# Nanobody mutations against a DNA primase/polymerase

The target is a DNA primase/polymerase bifunctional N-terminal domain-containing protein.

Target sequence: MLYHISRTRCEVCGTYLGAAQAHGGSSRRYCSPACKQRAYRDRRAIPSELKTLHRWARADGKRPIQPSGLPASTTDPSTWSDYRDVQSGTGDGMGIMLGDGLACYDLDHCLGTDRLLELLGRVKEPVIWSEISMSGDGLHIFVRSTAPSYKRGGVEYYSHGRFIRMTGRRYRI

Starting nanobody, numbered sequentially along the chain: QVQLQESGGGLVQPGGSLRLSCAASGSLSDDAVLGWYRQPPGKQREWVATILYDGSTSYADSVKGRFAISRDNAKNTVYLQMNDLKPEDTAVYYCNAVRGRSQSWGQGTQVTVSS

Every structure and outcome here is computed, and none rests on a binding measurement.

## V33R, S58W, G100W and R101V

Q: What is the expected affinity change for the V33R/S58W/G100W/R101V variant?

A: A decrease from the starting design, which remains the template, or best design so far. In that binder, V33 (CDR1) lies against target I132 and Y171, and S58 (CDR2) grazes target G136. In CDR3, the G100 backbone hydrogen-bonds to target Y171 and R172, while R101 rests on target L120 and bonds to its backbone. The variant cannot be placed reliably, and no single mutation can be blamed.

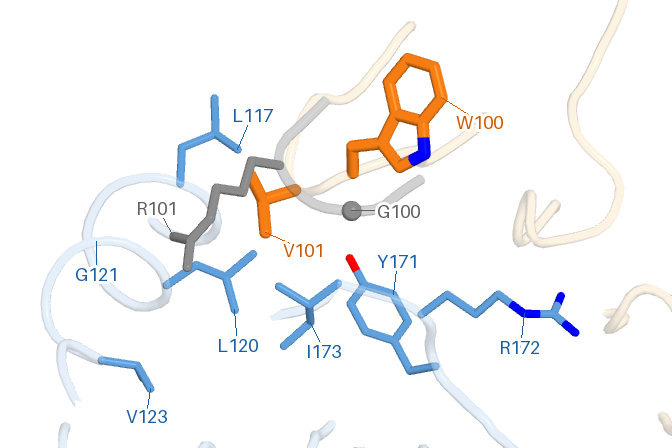
G100W and R101V overlaid on the earlier pose near target L120, Y171 and R172, with old side chains gray, new ones orange and target residues blue. In every panel, a dashed line is a polar contact in that particular model; the description keeps to bonds found in a majority of the models.

## S58E

Q: Evaluate the effect of S58E on the binder's affinity for the target.

A: Predicted affinity decreases. Glutamate adds length and charge where serine only brushes the target loop at G136, and the pose becomes uncertain. So faint a contact does little to explain the loss. The template stays.

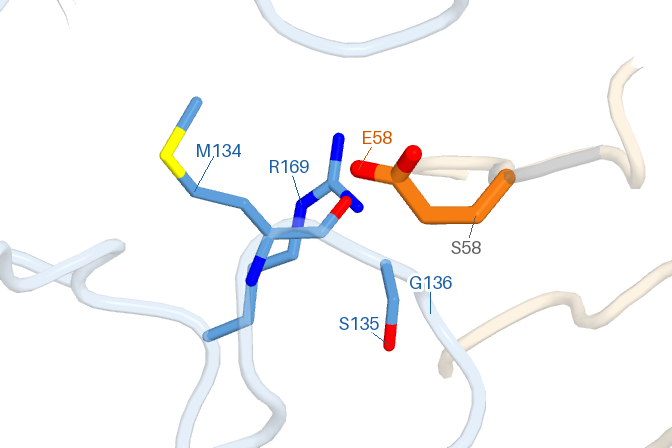
S58E overlaid on the earlier pose beside target S135 and G136.

## T50L, Y53R, S56E and Q103R

Q: True or false: combining T50L, Y53R, S56E and Q103R strengthens predicted binding.

A: False; modelled binding weakens, and the set is dropped. The template's CDR2 residues T50, Y53 and S56 lightly touch target G136, R170 and R169, respectively, and Q103 in CDR3 hydrogen-bonds to the target T113 backbone. The variant has no dependable pose. Its new arginines may suit this arginine-bearing surface poorly, but their effects are not isolated.

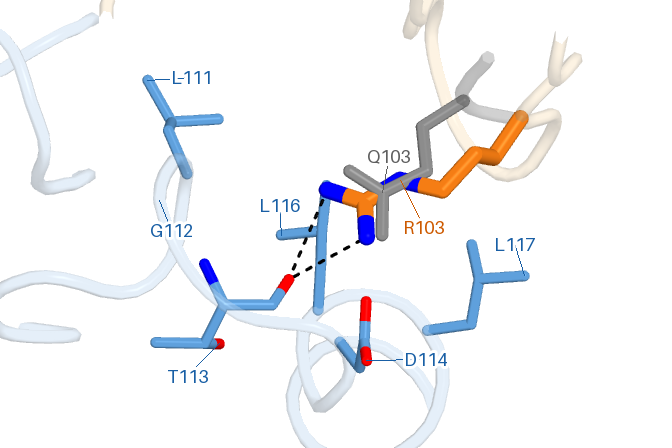
Q103R near target G112, T113 and L116.

## D31W, T50L, T57A and N96Y

Q: What is the expected affinity change for the D31W/T50L/T57A/N96Y variant?

A: An increase, making this the new template. In CDR3, N96 only skims target G112, whereas Y96 lies against it and hydrogen-bonds to its backbone. Glycine leaves the backbone exposed, which suits a flat ring with a hydroxyl. Binder L50 now reaches target D137. In CDR1, D31W gives up a salt bridge to target R172 with no lasting replacement, and position 57 makes no stable contact either way.

The pose shifts: binder A32 meets target Y171, Q103 gains a bond to the target G112 backbone, and V33 leaves target I132. The credit belongs to the set as a whole.

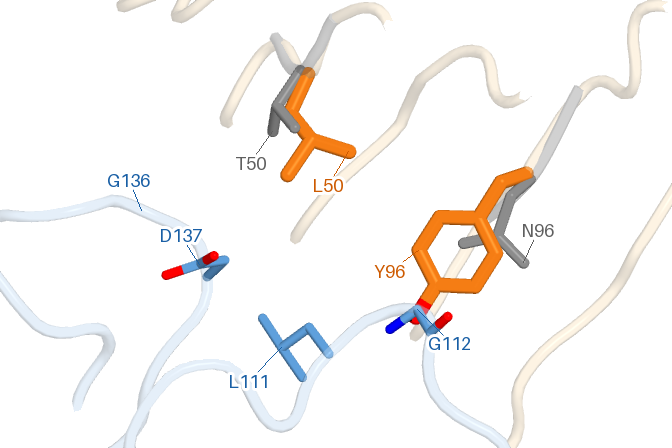
T50L and N96Y near target G112 and D137, with the old binder overlaid on the new pose.

## R99P

Q: Evaluate the effect of R99P on affinity.

A: Predicted affinity falls sharply, so R99 stays. This CDR3 arginine has only a glancing contact with target Y171, yet the variant finds no convincing pose. Proline restricts the backbone and may distort the neighbouring binder G100, which bonds to the target.

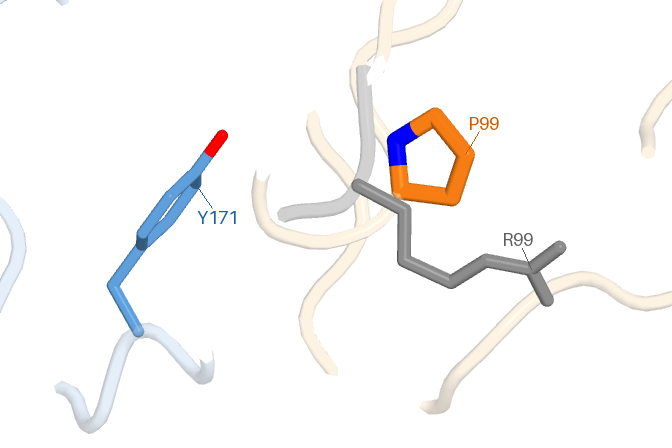
R99P overlaid on the earlier pose beside target Y171.

## S58R

Q: True or false: S58R strengthens predicted binding.

A: False; modelled binding is much weaker, and the template stands. S58 has no persistent target contact here, so contacts do not explain why arginine unsettles the pose. Since glutamate also loses, size may matter more than the sign of the charge.

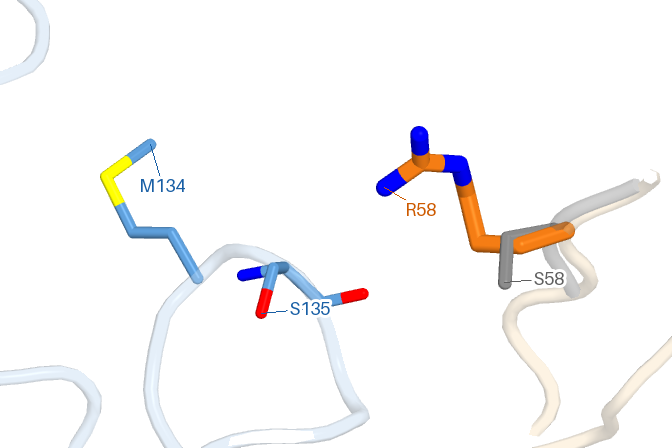
S58R overlaid on the earlier pose near target M134 and S135.

## D54H

Q: What is the expected affinity change for the D54H variant?

A: A large decrease, so D54 is kept. This CDR2 aspartate sits just within reach of target E11 and R169. Histidine removes its negative charge and adds a ring, either of which might explain why the binder can no longer be placed with assurance.

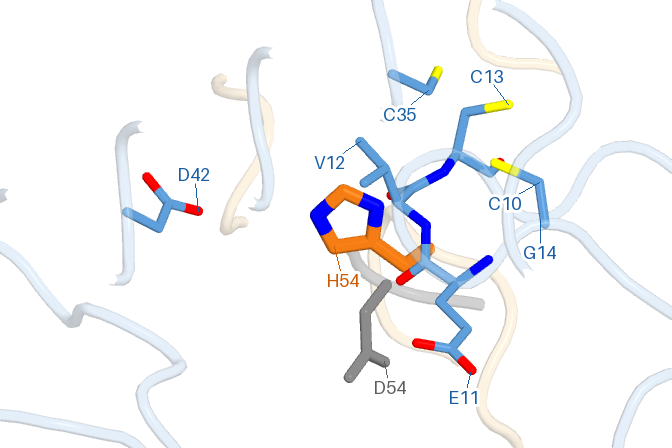
D54H overlaid on the earlier pose near target E11, V12 and C13.

## Y53V, D54H, V98I and G100F

Q: Evaluate the combined effect of Y53V, D54H, V98I and G100F on affinity.

A: Predicted affinity drops steeply, and none is adopted. In the template, Y53 hydrogen-bonds to the target R170 backbone, V98 leans on target L111, and G100 bonds to target Y171 and R172. The variant's pose is unresolved. D54H is very damaging alone, so this says little about the others.

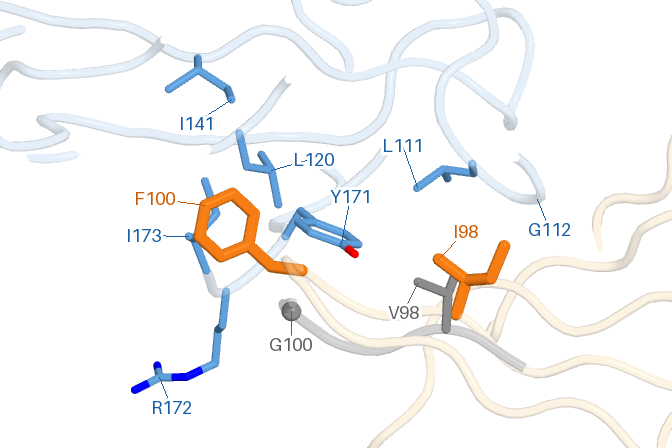
V98I and G100F overlaid on the earlier pose near target L111, Y171 and R172.

## D54K

Q: True or false: D54K strengthens predicted binding.

A: False; modelled binding is far weaker, and D54 remains. Lysine could in principle pair with target E11, but no reliable pose emerges. Both replacements tried here are larger than aspartate and lack its negative charge, suggesting that a short acid fits better near target R169.

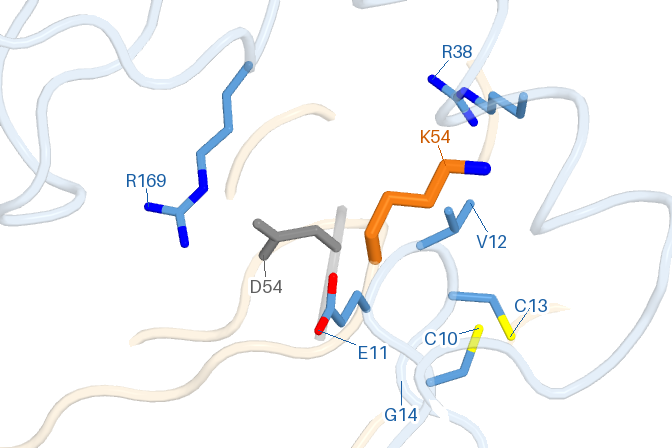
D54K overlaid on the earlier pose near target E11 and R169.

## Y96I

Q: What is the expected affinity change for the Y96I variant?

A: A large decrease, leaving the template unchanged. Y96 covers target G112 and bonds to its backbone. Isoleucine has neither a flat face nor a hydrogen-bonding side chain, and the pose becomes doubtful. Hydrophobicity alone seems insufficient.

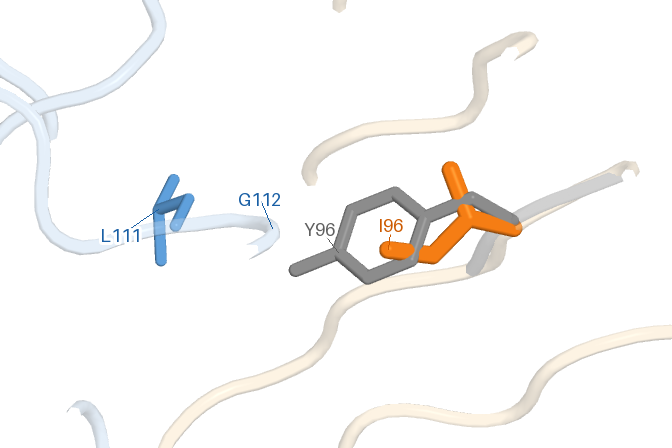
Y96I overlaid on the earlier pose beside target L111 and G112.

## Q103N

Q: Evaluate the effect of Q103N on affinity.

A: Predicted affinity decreases greatly, so Q103 is retained. Glutamine hydrogen-bonds to the backbone of target G112 and T113 and lies along target L116. Asparagine offers the same amide on a shorter stem, yet gives no trustworthy pose. Reach probably matters here.

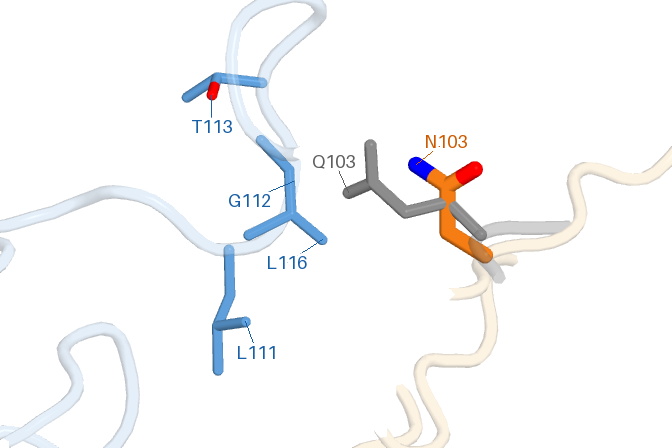
Q103N overlaid on the earlier pose near target G112, T113 and L116.

## Y96H

Q: True or false: Y96H strengthens predicted binding.

A: False; modelled binding weakens markedly, and Y96 stays. Histidine is aromatic and can hydrogen-bond, but the variant has no settled placement. Like isoleucine and the original asparagine, it may be too short to both cover target G112 and bond to it as tyrosine does.

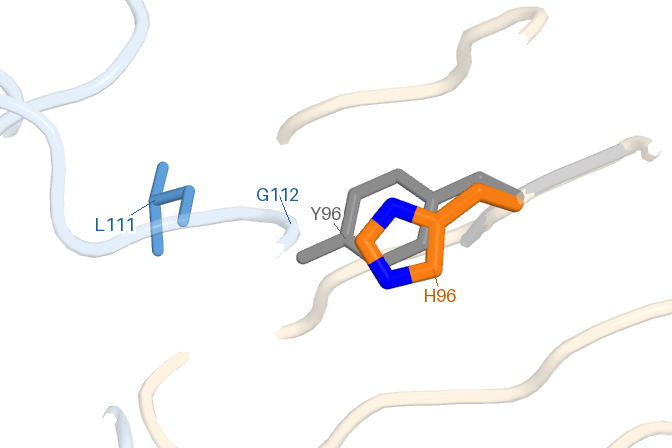
Y96H overlaid on the earlier pose beside target L111 and G112.

## V98A

Q: What is the expected affinity change for the V98A variant?

A: An increase, and it becomes the template. Valine at this CDR3 position presses against target L111, while alanine only grazes L111 and Y171. The pose shifts, and binder Y96 now rests on L111. The smaller side chain apparently lets its neighbours seat better.

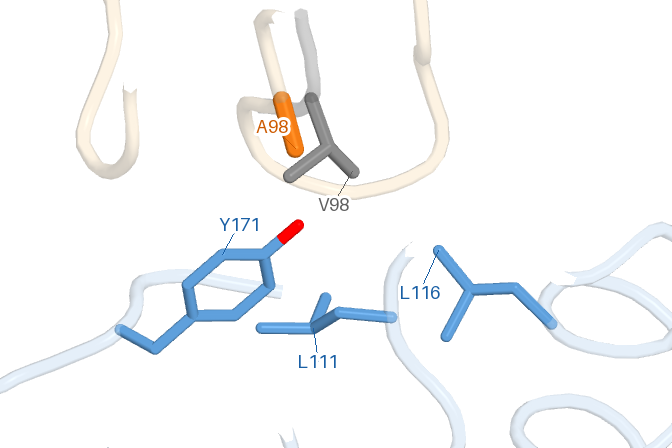
V98A near target L111, L116 and Y171.

## G100F

Q: Evaluate the effect of G100F on affinity.

A: Predicted affinity decreases, so G100 is kept. F100 preserves the backbone hydrogen bond to target Y171 but loses the backbone-to-backbone bond with target R172. The pose moves, and binder R101 comes away from target L117. Glycine likely permits a close approach that a bulky side chain prevents, which would also fit the earlier sets containing G100W or G100F.

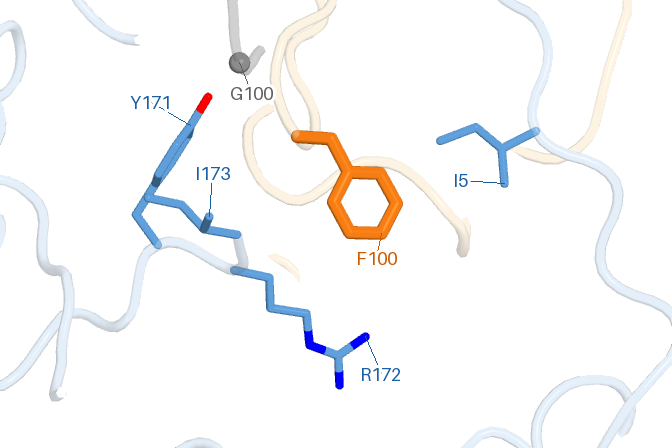
G100F near target Y171, R172 and I173.

## L52D and S102T

Q: True or false: L52D with S102T strengthens predicted binding.

A: True, modelled binding improves, and both enter the template. In CDR2, L52 nestles against target I132 and R169; aspartate trades that for a salt bridge to R169. Elsewhere, binder D54 gains a salt bridge to target R44, and framework Y37 bonds to the target G112 backbone. Position 102 in CDR3 has no lasting contact before or after. L52D is thus the likelier cause, though it is not tested alone.

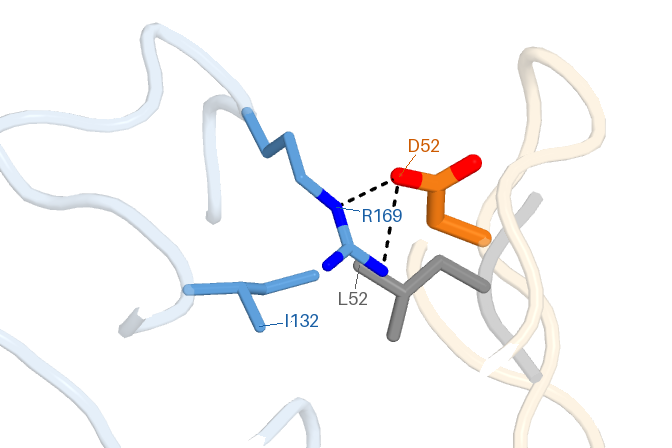
L52D beside target I132 and R169.

## Y53L

Q: What is the expected affinity change for the Y53L variant?

A: An increase, so L53 is carried forward. In the current pose, Y53 lies against target Y40 and R44, both in a helix. Leucine keeps only R44, whose long hydrocarbon stem can suit a nonpolar partner, and framework W47 loses touch with target D137. These reduced contacts do not explain the gain.

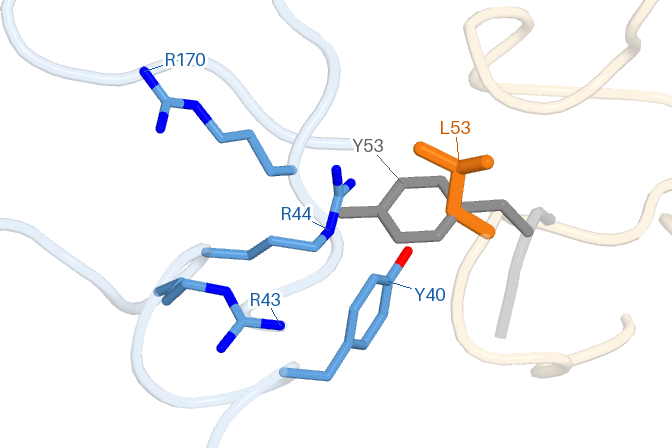
Y53L near target Y40 and R44.

## D52Y

Q: Evaluate the effect of D52Y on affinity.

A: Predicted affinity increases, and Y52 is adopted. The salt bridge to target R169 goes, but tyrosine fits against target I132, G136 and R169 and hydrogen-bonds to the G136 backbone. Binder S56 also gains a hydrogen bond to R169. Tyrosine seems to combine nonpolar contact, as leucine offers, with a polar anchor, as aspartate offers.

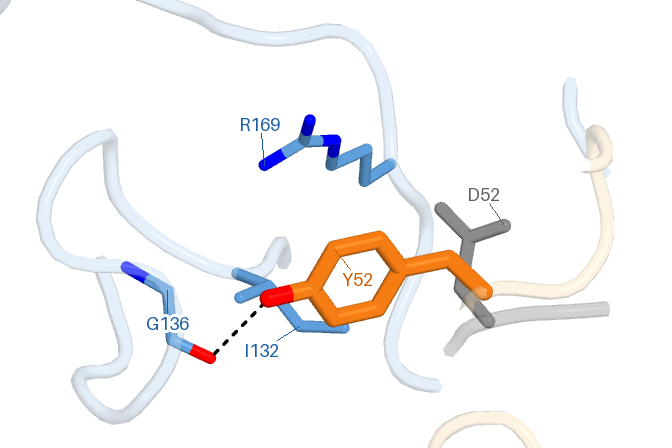
D52Y among target I132, G136 and R169.

## The resulting design

The best design carries D31W, T50L, L52Y, Y53L, T57A, N96Y, V98A and S102T relative to the start. Its predicted binding is far better, and its interface is modelled with confidence.

Final sequence: QVQLQESGGGLVQPGGSLRLSCAASGSLSDWAVLGWYRQPPGKQREWVALIYLDGSASYADSVKGRFAISRDNAKNTVYLQMNDLKPEDTAVYYCYAARGRTQSWGQGTQVTVSS

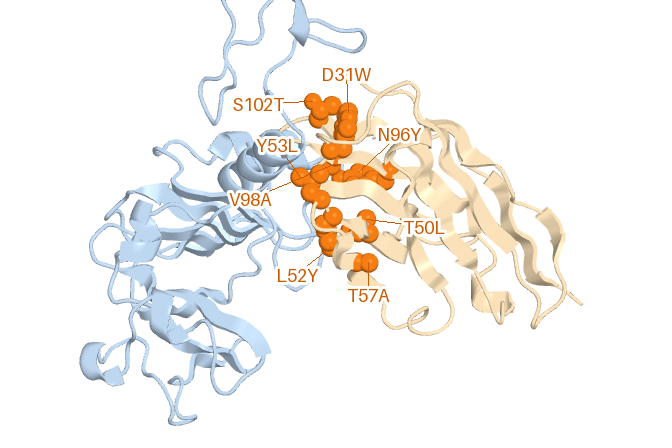
The whole final complex, with the target pale blue, the binder pale orange and side chains that differ from the start as orange spheres.

## What this target wants from a binder

The predictions favor side chains that both cover the target's loops and hydrogen-bond to their exposed backbone. At target L111 to T113, that means tyrosine at binder 96 and a full-length glutamine at 103, supported by framework Y37 and W105. At target G136, it means tyrosine at 52, which also meets target I132 and R169, with binder L50 and S56 engaging target D137 and R169.

Around target Y171 and R172, they favor small residues: alanine at binder 98 and glycine at 100, alongside A32 and V33. Binder R101 lies against target L117 and L120, and leucine at 53 is preferred to tyrosine beside target R44.

They disfavor proline at binder 99, bulk at 100, shorter side chains at 96 or 103, long charged residues at 58, and histidine or lysine in place of D54. More contacts or an extra salt bridge do not by themselves make a better predicted binder.